Nanobody design against SdhE

The target is the bacterial FAD assembly factor SdhE.

Target sequence: MDILRKKLLFRSSHRGTKEMDILLGTFFKDNYDLLNEKELLEFKLLLMITDKALSDWLIMGKNAPEIDNIEISKRLKEYVIKRALKN

Starting nanobody, numbered sequentially along the chain: QVQLQESGGGLVQAGGSLRLSCAASGSISSVSIMGWYRQAPGKQREFVAISLDSTPIYAGSVKGRFTISRDNAKNTVYLQMNSLEPEDTAVYYCNVQTVRGEYWGQGTQVTVSA

Modelled complex:
Amino acid sequence: MDILRKKLLFRSSHRGTKEMDILLGTFFKDNYDLLNEKELLEFKLLLMITDKALSDWLIMGKNAPEIDNIEISKRLKEYVIKRALKN
Amino acid sequence: QVQLQESGGGLVQAGGSLRLSCAASGSISSVSIMGWYRQAPGKQREFVAISLDSTPIYAGSVKGRFTISRDNAKNTVYLQMNSLEPEDTAVYYCNVQTVRGEYWGQGTQVTVSA
Repeated sequence: MDILRKKLLFRSSHRGTKEMDILLGTFFKDNYDLLNEKELLEFKLLLMITDKALSDWLIMGKNAPEIDNIEISKRLKEYVIKRALKN
Repeated sequence: QVQLQESGGGLVQAGGSLRLSCAASGSISSVSIMGWYRQAPGKQREFVAISLDSTPIYAGSVKGRFTISRDNAKNTVYLQMNSLEPEDTAVYYCNVQTVRGEYWGQGTQVTVSA
């Protein structure tokens, strides 16, 4: 695992809310081998967004163009839906 | 191998504006995050604004007041800072992130007086 991926795994797992830490950390862990260079940097952008804004967008379904413009956010939504359907 | 030079800092009264520039010398991949962090005395360095391509992300405290932009042909990133408050006083650092490495400028002081 390269330096960027290790750094992102740590940051995604230590954001400050347990729910978002688990969700983002699990998403990254499950997908890190599949992400290309641009997607890794996009995930870093997602980590800069506040947990409230991310939760509003992801859980509450609120419109957030700044998050939708980050291409990898679509993968995150798919991942959350897939996990929810599997339960 | 990448050197970053900030400019545009200074002293300004509350409510004023400043425009920061950061020019990168050397070769930077077109896939890069460019942006700005800041550090106030006695505090940890914090995120201000970053951009991948044309997608900007802002810290909540500056959203609506600051605007980041890039000129990829010049390898330059800008930060337009409006409605400045004393709480914006900090050293502002340019940052470039790629999968190969992360690069920091030396910083430029921004001081906002009441």

Every structure and outcome here is a prediction, with no binding measurement behind it.

1. What do the swaps Val31Trp, Leu52Arg and Ile57Phe do to the starting binder, our first reference? Together they give a predicted loss. The original side chains lie against the target's Glu37, Lys38, Leu41, Glu42 and Leu45, whereas the variant has no reliable placement. All the replacements are larger, so crowding is plausible, but no single swap can be blamed.

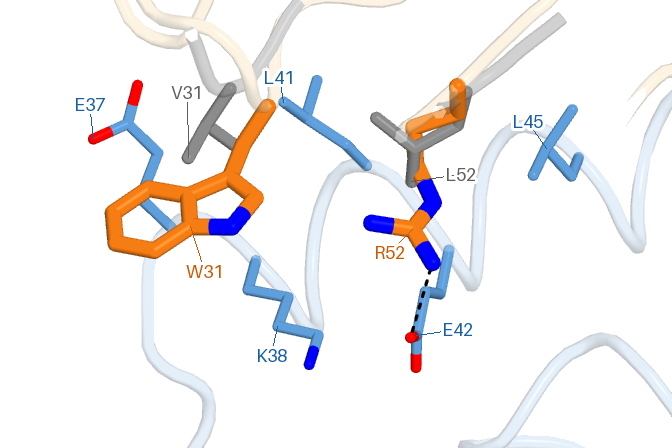
Leu52Arg and Val31Trp near target Glu37, Lys38, Leu41, Glu42 and Leu45, with old side chains gray, new ones orange and target residues blue. Each close-up shows one of several predicted models, with close polar atoms joined by dashes; the text counts only contacts that most of the models share.

2. How does the binder fare with Ser29Leu, Val31Met and Ile33Trp in CDR1? It comes out behind in the prediction. In the reference, Ser29 grazes the target's Glu37, Val31 meets Glu37, Lys38 and Leu41, and Ile33 rests on Leu41 and Leu45. The bulkier loop yields no dependable pose, perhaps for lack of room.

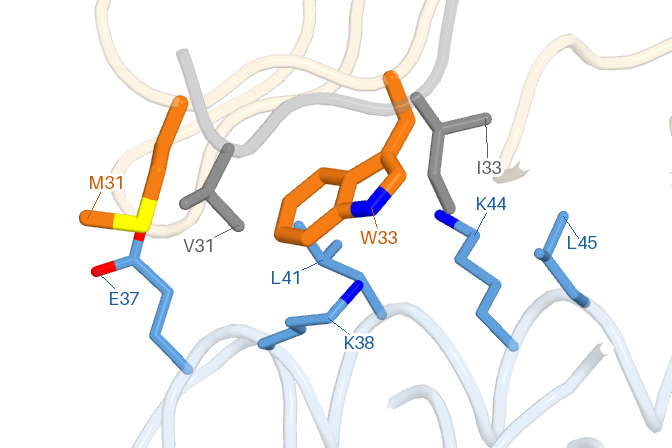
Ile33Trp and Val31Met, overlaid on the earlier pose, near target Glu37, Lys38, Leu41, Lys44 and Leu45.

3. What about Leu52Gln alone, in CDR2? It is inferior by the score. Leucine sits against the target's Leu41, Glu42 and Leu45, and with glutamine the binding position becomes uncertain. A polar amide is probably a poor cover for the target's leucines.

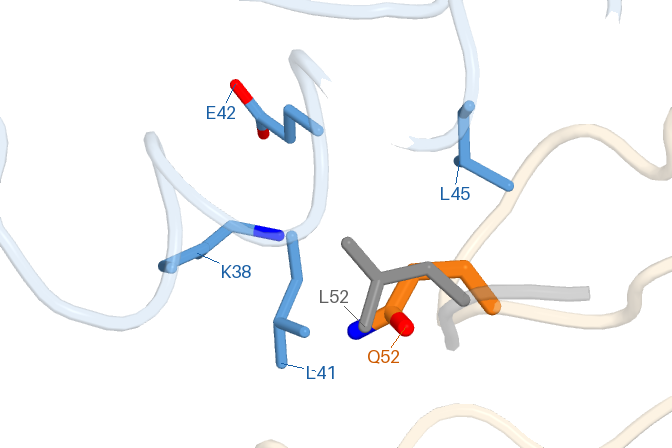
Leu52Gln, overlaid on the earlier pose, near target Lys38, Leu41, Glu42 and Leu45.

4. What follows from combining Ser32Thr, Gln97Asp and Glu102Asn? The result is a predicted loss. In the reference, Gln97 hydrogen-bonds to the target's Lys44, Ser32 brushes Leu41, and Glu102 has no consistent partner. The variant cannot be placed reliably, and the effects of its swaps cannot be separated.

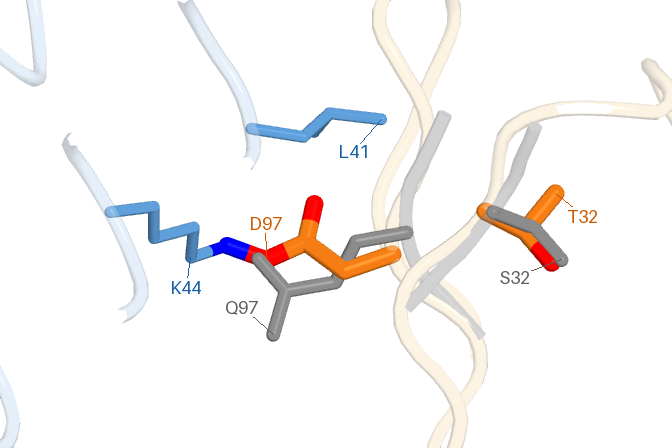
Gln97Asp and Ser32Thr near target Leu41 and Lys44.

5. How does Gln97Glu, in CDR3, compare? It brings a predicted gain and becomes the reference. The hydrogen bond to the target's Lys44 gives way to salt bridges with both Lys7 and Lys44. Glutamate keeps glutamine's reach and adds a negative charge, which likely suits these positively charged neighbors.

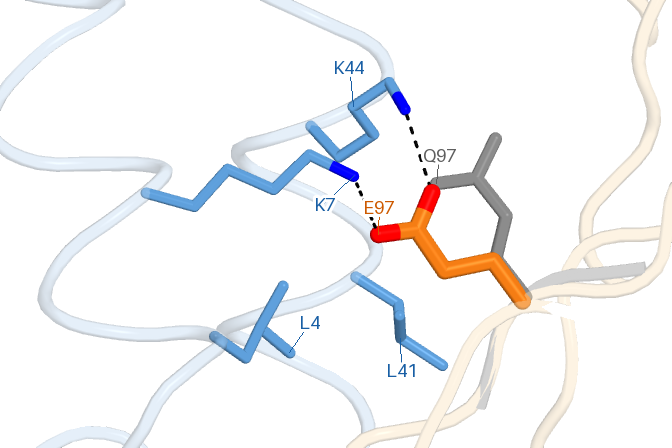
Gln97Glu near target Leu4, Lys7, Leu41 and Lys44.

6. What happens with Glu102Gly? It falls far behind in the prediction. In the new reference, the binder's Glu102 also forms a salt bridge with the target's Lys7. Glycine removes that charge and may loosen the loop, either of which could explain why no clear pose emerges.

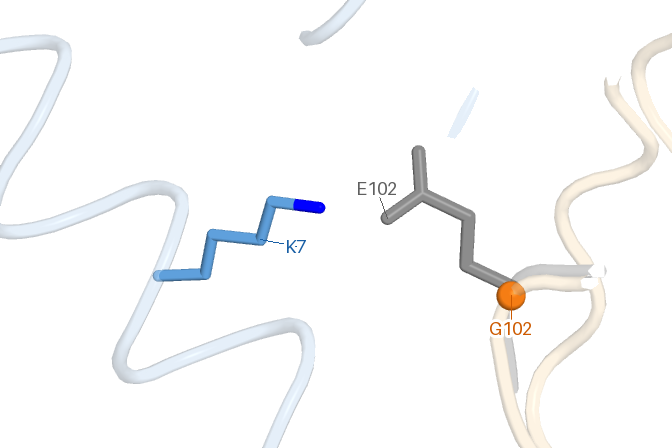
Glu102Gly, overlaid on the earlier pose, beside target Lys7.

7. Where does Ile57Thr leave the binder? The predicted loss is large. Ile57, in CDR2, now rests on the target's Leu45 and Ile49, while the threonine variant has no trustworthy placement. Threonine is branched like isoleucine, but its smaller size and hydroxyl group seem ill suited to this oily patch.

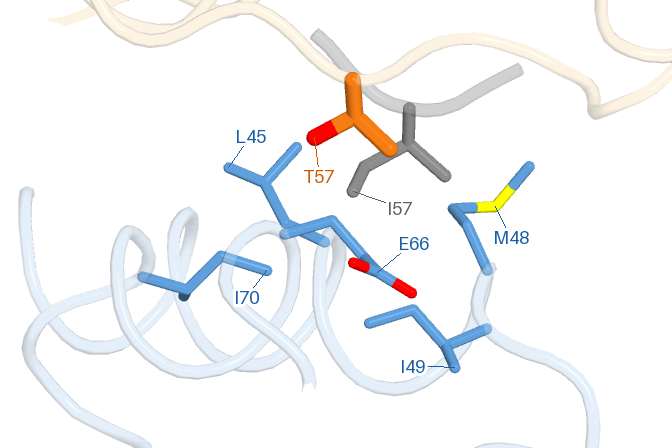
Ile57Thr near target Leu45, Met48, Ile49, Glu66 and Ile70.

8. What is the effect of Leu52Val? It is inferior by the score. Valine keeps contact with the target's Leu41 and Leu45 but loses Glu42. The pose survives with this nonpolar side chain, though leucine's extra length appears to fit better.

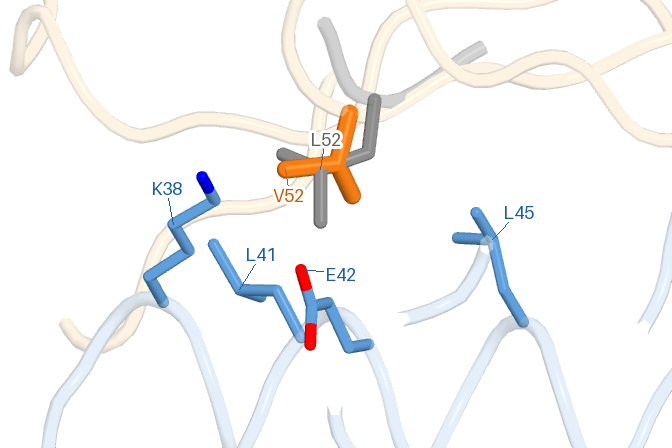
Leu52Val near target Lys38, Leu41, Glu42 and Leu45.

9. How does Ile57Ser perform? It comes out far behind in the prediction. Isoleucine's packing against the target's Leu45 and Ile49 gives way to an unresolved pose. Read with step 7, this suggests that a small polar residue cannot cover that surface.

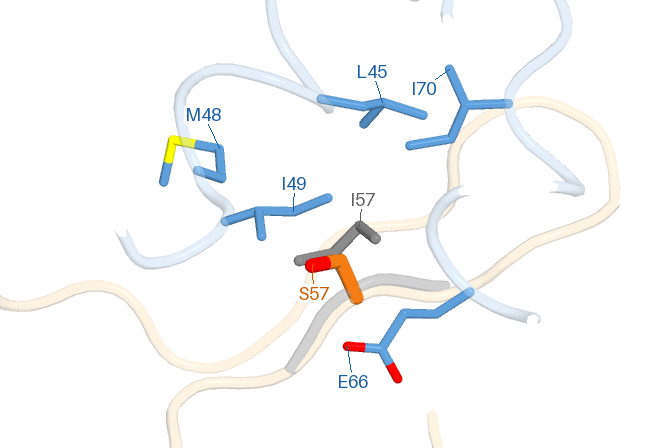
Ile57Ser, overlaid on the earlier pose, near target Leu45, Met48, Ile49, Glu66 and Ile70.

10. What does Leu52Asp do? It causes a large predicted loss. Leucine's contacts with the target's Leu41, Glu42 and Leu45 have no dependable counterpart in the variant. In the reference pose, aspartate would put a negative charge against nonpolar side chains and near another acid, both likely costs.

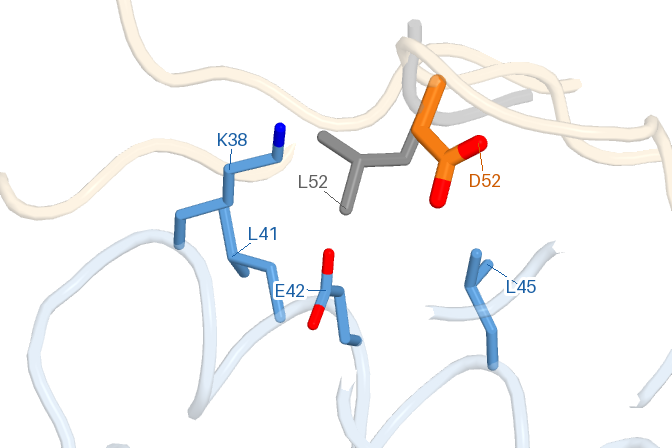
Leu52Asp, overlaid on the earlier pose, near target Lys38, Leu41, Glu42 and Leu45.

11. What comes of Ser32Arg, Asp53Glu and Ile57Ser together? The variant is far inferior by the score. In the reference, Ser32 skims the target's Leu41, Asp53 forms a salt bridge with Lys38, and Ile57 covers Leu45 and Ile49. No convincing pose remains. Ile57Ser alone already does comparable harm, so this step says little about the other swaps.

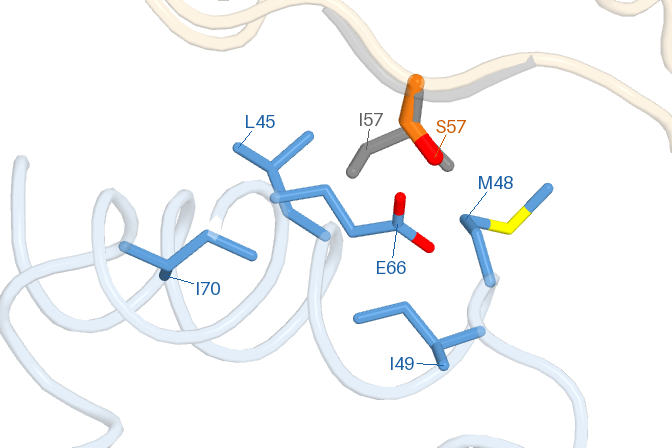
Ile57Ser, overlaid on the earlier pose, near target Leu45, Met48, Ile49, Glu66 and Ile70.

12. How does the binder respond to Glu97Pro? A large predicted loss follows. Proline cannot make glutamate's salt bridges to the target's Lys7 and Lys44, and the complex is left poorly defined. Its ring may also distort the CDR3 backbone.

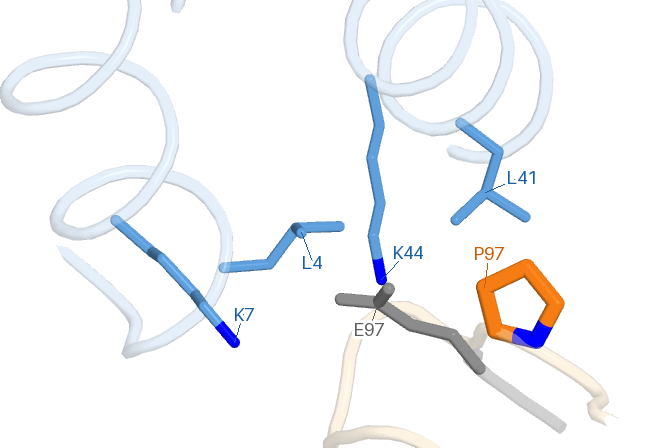
Glu97Pro near target Leu4, Lys7, Leu41 and Lys44.

13. And what of Ser32Gly, Glu97His and Thr98Asp? This set lands far behind in the prediction. The reference's Ser32 lightly touches the target's Leu41, Thr98 grazes Leu4 and Leu41, and Glu97 pairs with Lys7 and Lys44. The variant has no settled pose. Losing the acid at 97 is a likely contributor, though the other swaps may matter too.

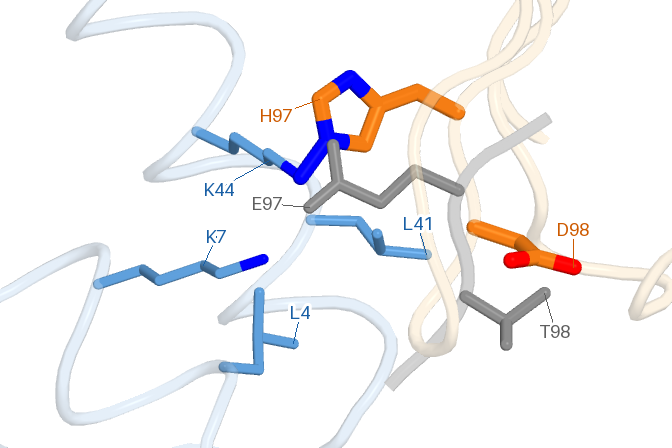
Glu97His and Thr98Asp near target Leu4, Lys7, Leu41 and Lys44.

14. What changes with Asp53Ser? The variant shows a predicted loss. Aspartate's salt bridge to the target's Lys38 dwindles to a faint touch from neutral serine. The binder's Val31 gains contact with Glu37, apparently too little to compensate.

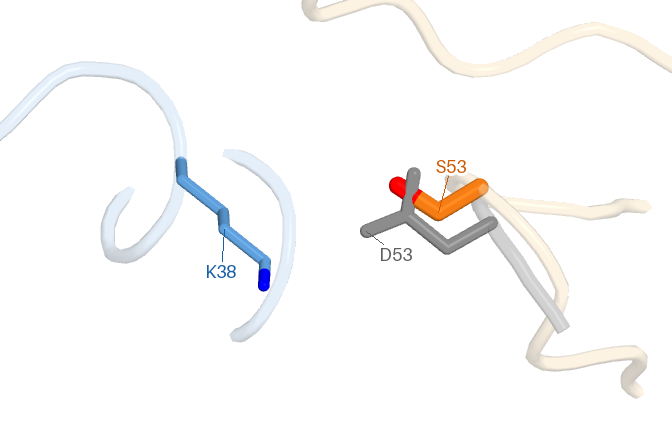
Asp53Ser beside target Lys38.

15. How does Glu97Asp measure up? It comes out behind in the prediction. Aspartate lies against the target's Lys44 and keeps that salt bridge, but loses Lys7, as does the binder's Glu102. The charge is unchanged, so glutamate's additional methylene group probably supplies the reach to engage both lysines.

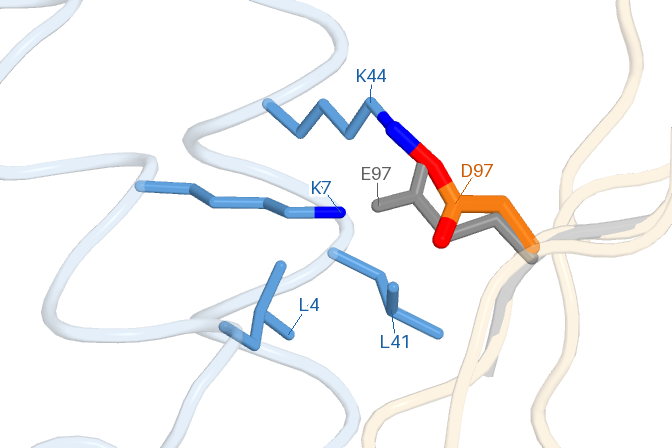
Glu97Asp near target Leu4, Lys7, Leu41 and Lys44.

16. What difference does Val31Ile make? The two designs are about level in the prediction, and the reference keeps valine. Either side chain rests against the target's Lys38, so the added carbon seems to find no new partner.

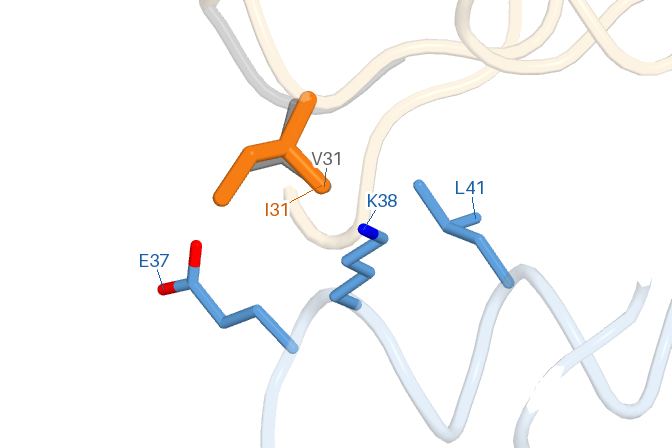
Val31Ile near target Glu37, Lys38 and Leu41.

17. How does Ile50Val, in CDR2, turn out? It is superior by the score and is carried forward as the reference. Isoleucine meets the target's Leu45 and Met48, while the smaller valine retains only Met48. These contacts do not explain the gain.

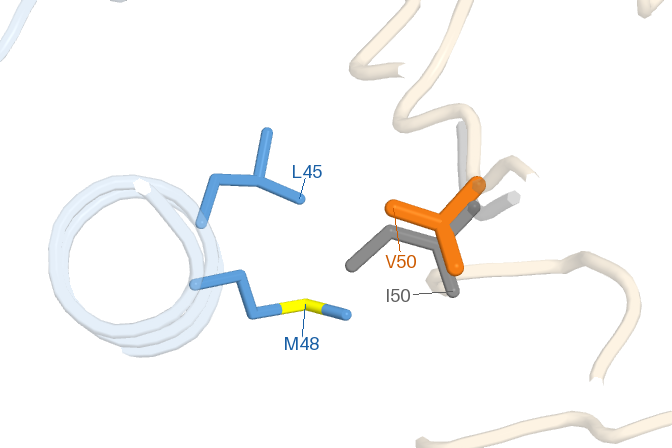
Ile50Val near target Leu45 and Met48.

18. What results from Val50Leu, Ile57Leu and Thr98Gly together? They come out ahead in the prediction, and all are kept. Leu50 regains the target's Leu45 while holding Met48. Leu57 stays on Leu45 and Ile49 but gives up the contact Ile57 has with Ile70 in the reference. Gly98, like threonine, only brushes Leu4 and Leu41. A better nonpolar fit around Leu45 is plausible, but no swap can take individual credit.

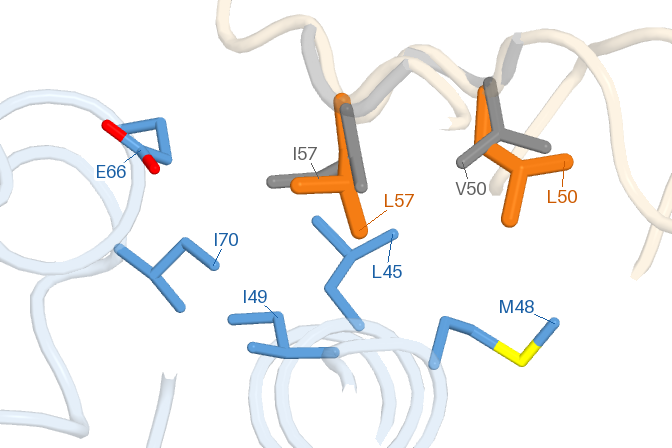
Ile57Leu and Val50Leu near target Leu45, Met48, Ile49, Glu66 and Ile70.

The best design overall comes from step 18 and differs from the start by Ile50Leu, Ile57Leu, Gln97Glu and Thr98Gly. It is far ahead of the starting binder in the prediction, with moderate confidence in its modelled interface.

Final sequence: QVQLQESGGGLVQAGGSLRLSCAASGSISSVSIMGWYRQAPGKQREFVALSLDSTPLYAGSVKGRFTISRDNAKNTVYLQMNSLEPEDTAVYYCNVEGVRGEYWGQGTQVTVSA

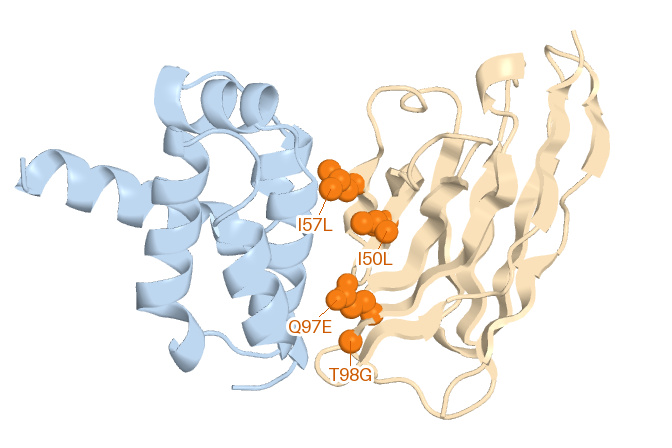
The whole final complex, with the target pale blue, the binder pale orange and side chains that differ from the start as orange spheres.

The predictions favor nonpolar cover for the target's Leu41, Leu45, Met48 and Ile49, supplied by the binder's Ile33, Phe47, Leu50, Leu52 and Leu57. Leucine is the best of the residues tried at 52. Positions 50 and 57 accommodate leucine or isoleucine, and 50 also takes valine. At 31, valine and isoleucine serve about equally against the target's Lys38.

They also favor acids facing the target's lysines: binder Glu97 for Lys7 and Lys44, and Glu102 for Lys7. Aspartate is preferred to serine at 53, although its salt bridge to Lys38 is not among the final model's contacts. That model also sets binder Lys63 against target Glu66, Thr55 against Asn69, and Val99 against Leu4 and Glu37, but no step tests those positions.

The predictions argue against polar or charged residues at binder position 52, small polar ones at 57, and shortening or removing the acids at 97 and 102. Enlarging several contact residues at once, with additions such as tryptophan, is also disfavored, though those swaps are tested only in groups.